Mutating a nanobody against a Paenibacillus ESAT-6-like protein

The target is an ESAT-6-like protein from Paenibacillus: MSGRIEVSPEELRRAAADIRSGSDYGGELVARMSQIIETLNAEWEGVSQQRFRTEAEETKAQLVNFIQMMNSMEQELMSIAARFAEADGQ

The starting nanobody, numbered sequentially rather than by an antibody scheme: DVQLVESGGGLVQAGGSLRVSCAASGRGFSVYNIGWFRQAPGKEREFVAAIHGLLDSTYYADSVKGRFTISRDSAKNTVYLQMNSLKPEDTAVYYCAASRLYNEDGRLLPSQINYWGQGTQVTVSS

Folding the sequences together gives this model.
């Protein structure tokens, strides 16, 4: 069957592993961002600092949500891979 | 890969305190949400407490709120569960658990757990 595209359980697991690596990197960025915010908050006071802190915390929350979405995508790909492997082995 | 080792379990009198520890090893510890489950004889494993990996937000089962405190020492890759005002019904094996997922209410589900510890026994005598 020429030209047919099939996705194996192993290809799905590799895609999941790539997403996991991406979310691990994202977690490192959030940790670095948190450290920078804490350092600046400790050295900076006033109305401008309050506004920056609010905006930075909102941005951080968005990044954390994105990382959680990537983790959910990894889990979904692993679940699909398991269903494909189960169907093949039946 | 993450390995979890619990310690600090033991025998304590009702009303007493005990701290259990979960030492983690492996890459990416900060991305994992860490929690504690417990299992009493003849019962299902139940959620006790969790700490968010990236935000340090904490969540507690109603049965332990106000008595238990979960915390983290990131330098040691260790999560603690401080248990105060212990009751005989707190007697269980306490399991450390790690997950990359969590629910909107902050609790962890057993089906979401990537890694389990081997457990540490906590016994509260009356």

All structures and binding outcomes here are predictions from modeled complexes, not measurements.

1. G28->H + V31->Q, both in CDR1, is predicted to be beneficial relative to the starting nanobody. Glycine has no steady contact, whereas H28 rests against target D24. Valine only grazes the surface, whereas Q31 hydrogen-bonds to target S23 and D24. Polar side chains plausibly suit this patch, though neither mutation is tested alone. This mutant becomes the reference.

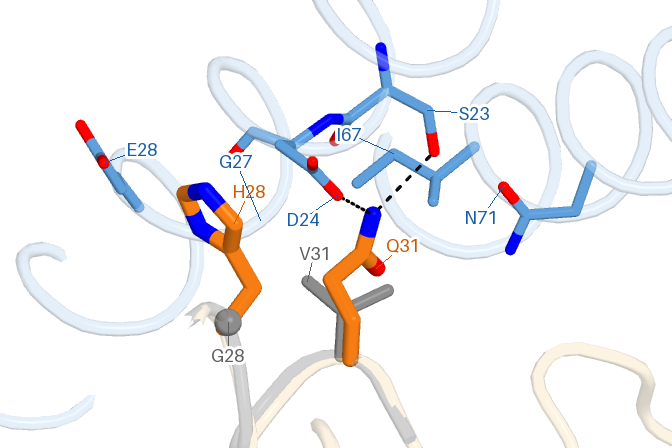
V31->Q and G28->H near target S23, D24 and E28, with old side chains gray, new ones orange and target residues blue. Throughout, dashed lines are the polar contacts of just the one model drawn; a bond that most other predictions lack is treated as absent in the text.

2. Predicted affinity is lower for Q31->I + L101->R + S111->D. Isoleucine trades the glutamine's hydrogen bonds for packing against target S23 and I67. In CDR3, leucine's contacts with target N71 and Q75 give way to arginine's hydrogen bonds with S72 and Q75, while position 111 stays out of contact. With bonds both gained and lost, the cause is unclear, and the reference stands.

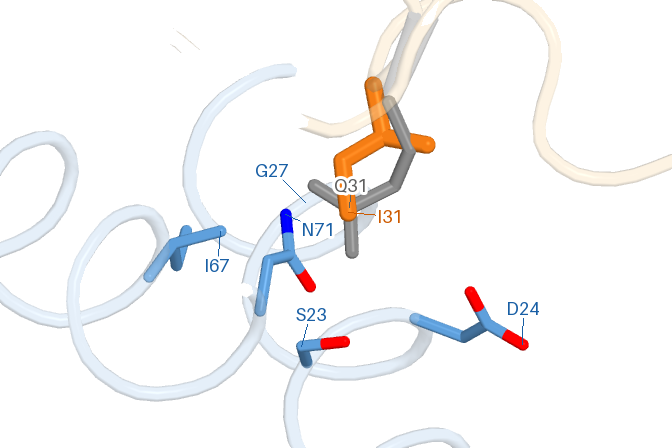
Q31->I beside target S23, D24 and I67.

3. L55->V + L101->Y + N103->T is predicted to be severely damaging. In the reference, L55 touches target V64, L101 lies against target N71 and Q75, and N103 has no steady partner. The mutant cannot be placed reliably on the target, so disrupted leucine packing is only a possible explanation.

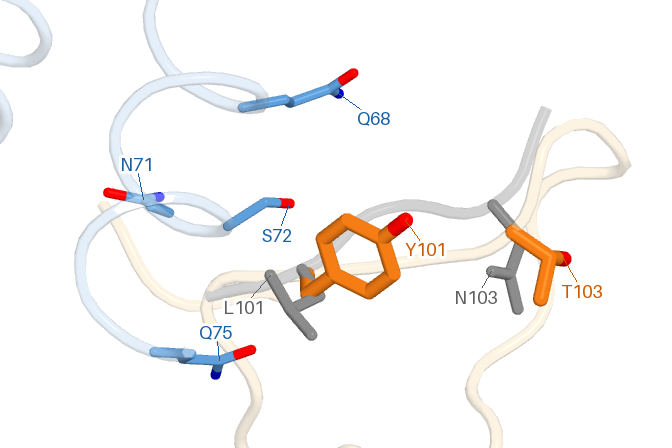
L101->Y and N103->T with target Q68, N71, S72 and Q75.

4. L55->F + Y102->L gives a much lower predicted affinity. The original side chains rest on target V64 and Q68, respectively. A rigid ring at 55 may fit poorly, or leucine may be unsuitable at 102, but no dependable complex emerges to distinguish these ideas.

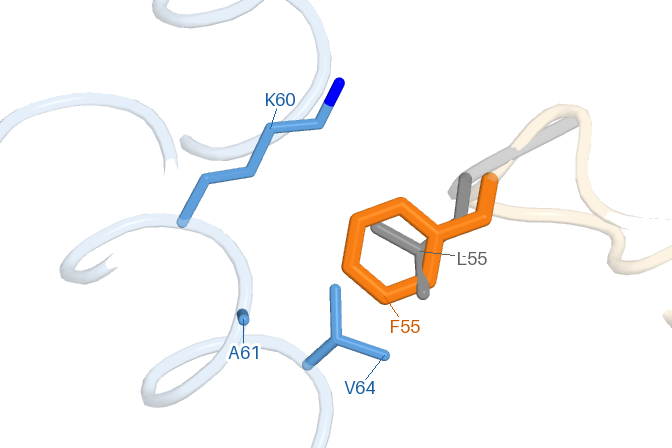
L55->F near target K60, A61 and V64.

5. The mutant H28->G + Q31->I + Y102->F is predicted to be deleterious. Position 28 loses its contact with target D24, and I31 again replaces hydrogen bonding with packing. F102 still reaches target Q68, now through a backbone hydrogen bond. Giving up both of these CDR1 contacts with target D24 may account for the loss.

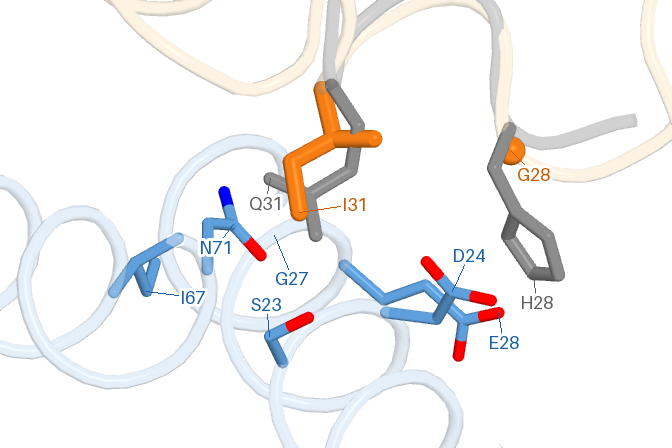
Q31->I and H28->G around target S23, D24 and I67.

6. Y32->K + L55->F + R100->Y is predicted to be very harmful. In the reference, Y32 hydrogen-bonds to target R20, L55 touches target V64, and R100 forms salt bridges with target D24 and E74. Tyrosine cannot make those bridges, and lysine would put a positive charge near the target's R20. Both explanations are conjecture, since the mutant's placement is uncertain.

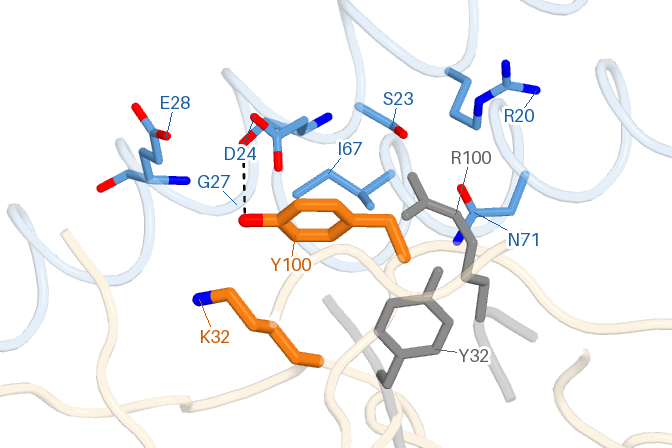
R100->Y and Y32->K with target R20, D24 and N71.

7. With Q31->I + L55->T, predicted affinity is higher. I31 exchanges hydrogen bonds for packing against target S23 and I67, and T55 in CDR2 keeps the leucine's contact with target V64. Because I31 also appears in two poorer mutants, the smaller, more polar threonine may be what helps, but it is not isolated. Both mutations enter the reference.

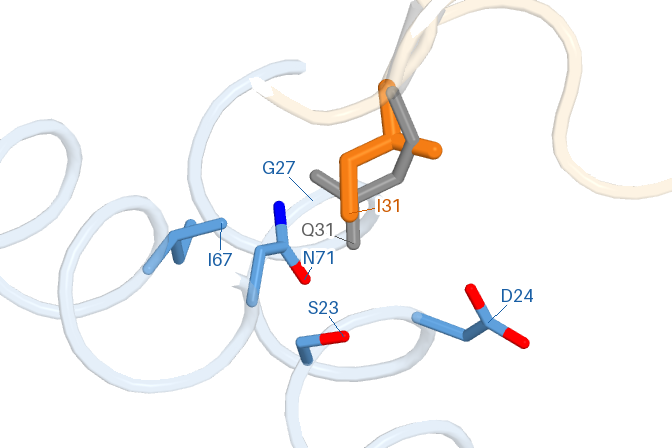
Q31->I alongside target S23, I67 and N71.

8. S30->Y + I31->Q + Y102->T is predicted to be damaging. Y30 lies against target G27 and E28, where serine scarcely reaches, and Q31 recovers its bonds to target S23 and D24. T102, however, only brushes target Q68, losing the tyrosine's packing and backbone hydrogen bond. That loss may outweigh the added CDR1 contacts.

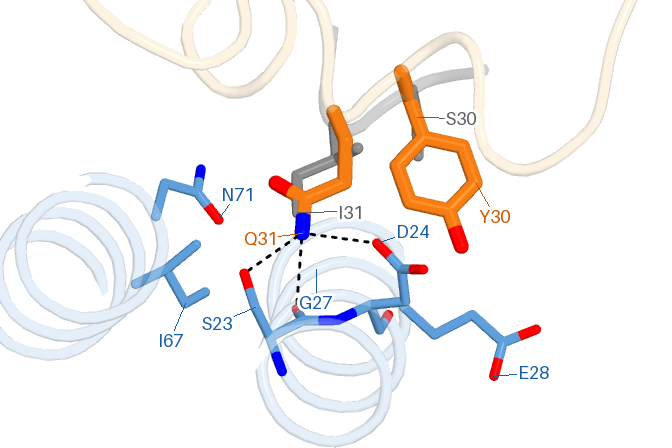
I31->Q and S30->Y near target S23, D24, G27 and E28.

9. The combination S30->Y + I31->Q + T55->M is predicted to be roughly neutral. Methionine extends the contact with target V64 to K60 and A61. Y30 merely skims target E28, and Q31 bonds to the backbone of target D24 in place of isoleucine's packing. Binder R100 loses its salt bridge to target E74, so gains and losses may cancel. The reference is unchanged.

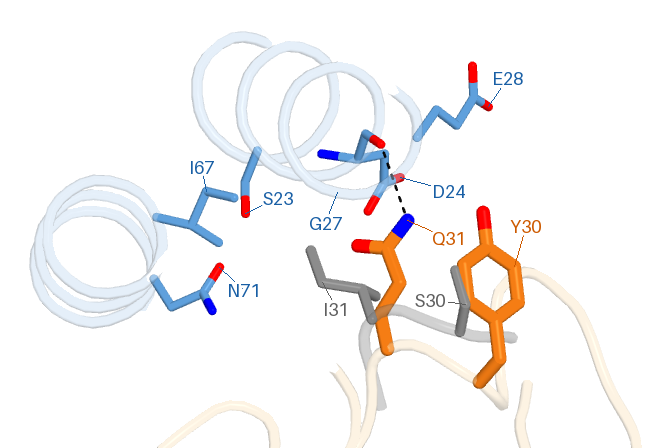
I31->Q and S30->Y with target D24, G27 and E28.

10. I31->Q + Y102->T + N103->G is predicted to be advantageous. Q31 replaces isoleucine's packing with hydrogen bonds to target S23, D24 and N71. Position 102 moves from target Q68 to N71, S72 and Q75, while binder L101 and H52 engage Q68. R100 gives up some bonds, including its bridge to target E74. G103 hardly touches the target, but since the other two mutations fare poorly in mutant 8, glycine's flexibility may let CDR3 settle differently; the absence of Y30 could also matter. This mutant becomes the reference.

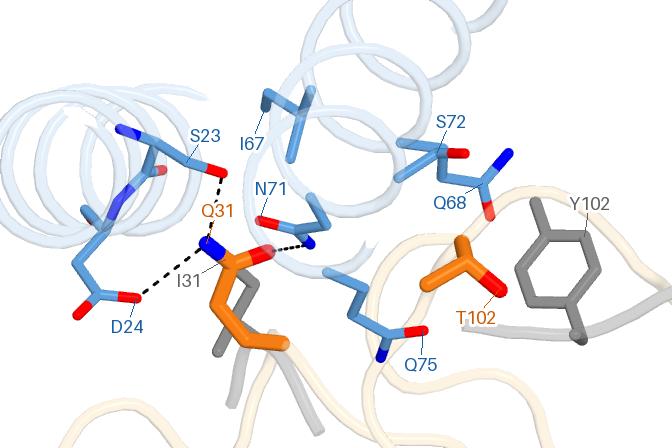
I31->Q and Y102->T among target S23, D24, Q68, N71, S72 and Q75.

11. Predicted affinity is far lower after L54->A + T55->Q + D105->F. Leucine spans the target's hydrophobic V30, V64 and I67, but alanine reaches only V64. Q55 loosens the threonine's contact with that valine, and position 105 remains unengaged. The nanobody shifts and Q31 loses its bonds to target S23, consistent with CDR2 acting as an anchor.

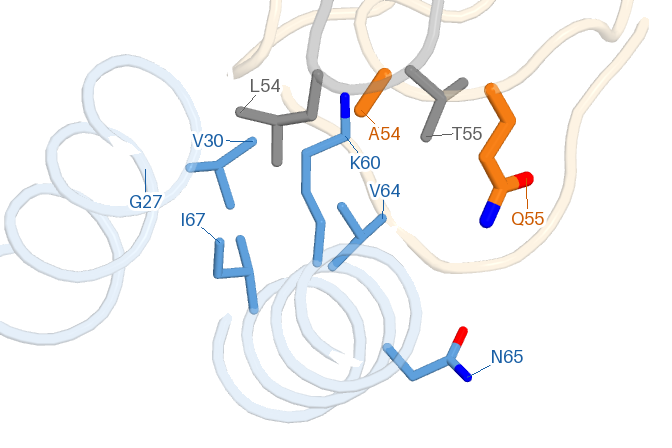
L54->A and T55->Q beside target V30, V64, N65 and I67.

12. S30->Y + Q112->N is predicted to be harmless but no real improvement, and is not kept. Unlike serine, Y30 packs against target G27 and E28 and hydrogen-bonds to the latter. Position 112 has no steady contact before or after. Extra contacts evidently need not raise predicted affinity.

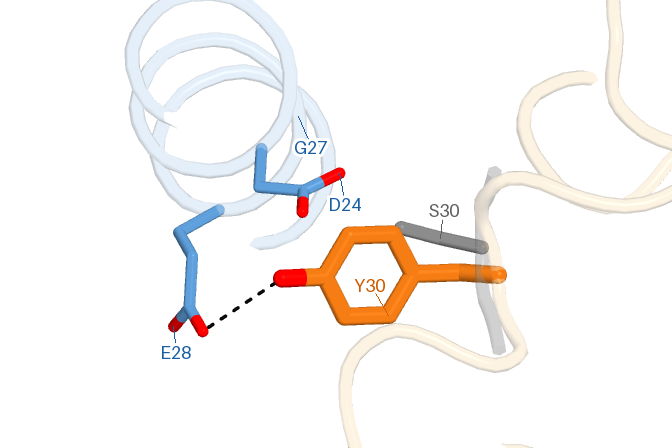
S30->Y near target D24, G27 and E28.

13. The pair Q31->T + T102->L is predicted to be strongly deleterious. The shorter T31 touches target G27 but makes none of the glutamine's hydrogen bonds. L102 leaves target N71, S72 and Q75 for a backbone bond to Q68, and binder L101 slips back toward its earlier position. Either loop could be responsible.

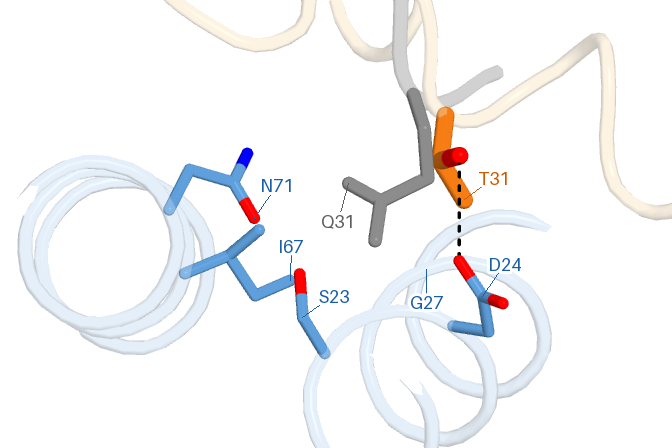
Q31->T with target S23, D24, G27 and N71.

14. S30->D + Y32->E + L54->V is predicted to be highly damaging, although E32 turns the hydrogen bond to target R20 into a salt bridge. D30 finds no partner, V54 loses target V64, and the nanobody shifts, breaking Q31's bonds to target S23. Added negative charge near the target's acidic D24 and E28 may contribute, as may the shorter side chain at 54.

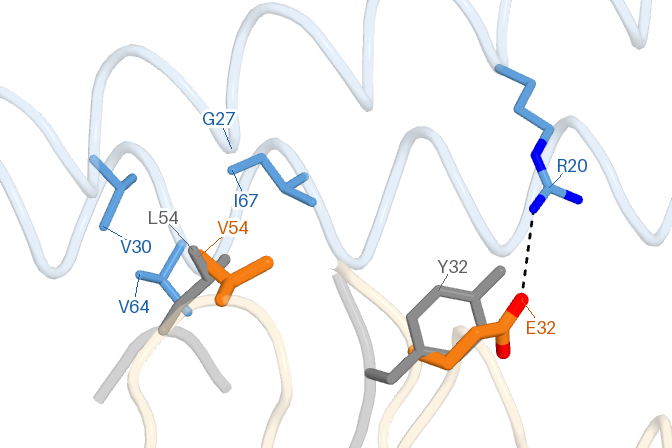
L54->V and Y32->E with target R20, V30, V64 and I67.

15. For Y32->Q + T55->E, predicted affinity is much lower. Q32 loses the tyrosine's bond to target R20. E55 still touches target V64, but a carboxylate is probably a poor neighbor for this nonpolar residue. Binder L54 also loses target V30, and binder H52 and L101 release target Q68.

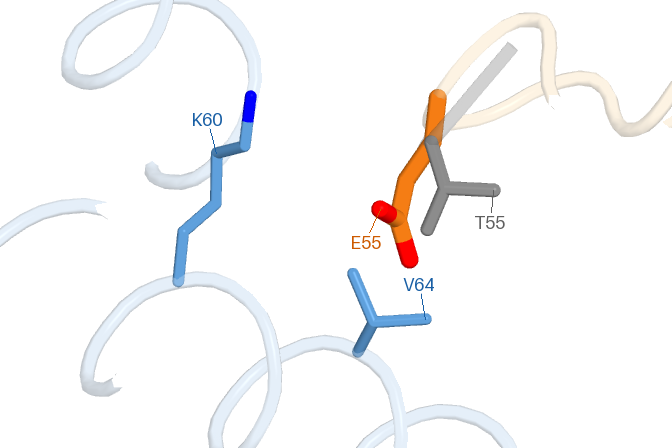
T55->E beside target K60 and V64.

16. H28->K + T102->L is predicted to be severely harmful. K28 trades packing against target D24 for a salt bridge with E28, and L102 again abandons the threonine's site for a backbone bond to target Q68. The nanobody moves, and Q31 loses its bonds to target S23 and D24. The new ion pair apparently cannot compensate.

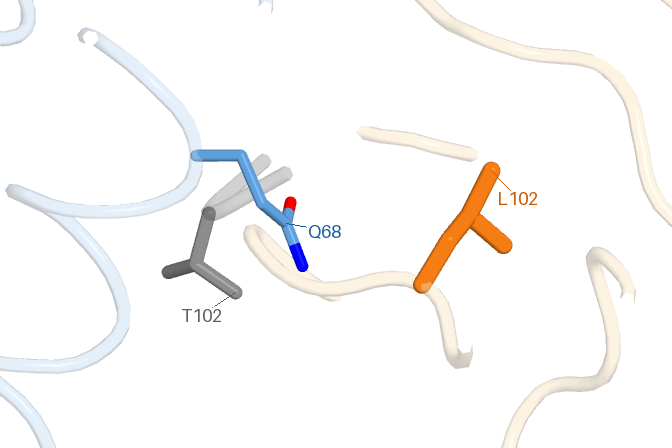
T102->L near target Q68, with the old binder overlaid on the new pose.

17. S30->R + T102->G is predicted to be very deleterious. Serine's faint contact disappears with R30, and glycine, lacking a side chain, gives up the packing against target N71, S72 and Q75. Binder Q31 and L101 also lose hydrogen bonds to target N71. Removing threonine is the likelier cause, though it is not tested alone.

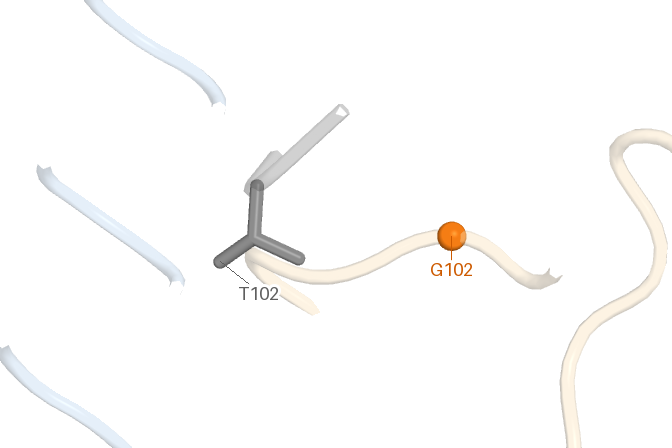
T102->G, with the old binder overlaid on the new pose.

The best design is mutant 10, which carries G28->H + V31->Q + L55->T + Y102->T + N103->G relative to the start. Its predicted affinity is far higher than the starting nanobody's, and its interface is modeled with moderate confidence.

Its sequence: DVQLVESGGGLVQAGGSLRVSCAASGRHFSQYNIGWFRQAPGKEREFVAAIHGLTDSTYYADSVKGRFTISRDSAKNTVYLQMNSLKPEDTAVYYCAASRLTGEDGRLLPSQINYWGQGTQVTVSS

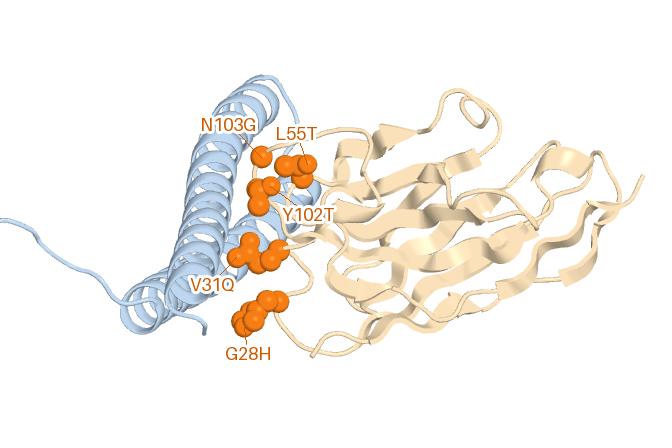
The final complex, with the target pale blue, the binder pale orange and side chains that differ from the start as orange spheres.

On this helical target, the predictions favor a small hydrophobic anchor flanked by polar contacts. In CDR2, that means leucine at 54 across target V30, V64 and I67, with a compact, uncharged threonine at 55. In CDR1, they favor histidine at 28 against target D24, glutamine at 31 bonding to target S23, D24 and N71, and tyrosine at 32 reaching target R20, although isoleucine at 31 can serve in some combinations. In CDR3, the favored arrangement has R100 paired with target D24, L101 against target Q68, and T102, accompanied by G103, against target N71, S72 and Q75.

The warnings all come from combined mutations, so individual blame is tentative. The predictions disfavor shortening binder L54, placing phenylalanine or glutamate at 55, replacing Y32 or R100, and putting leucine or glycine at 102. Every mutant that adds charged residues to CDR1 fares much worse, even when it gains a salt bridge.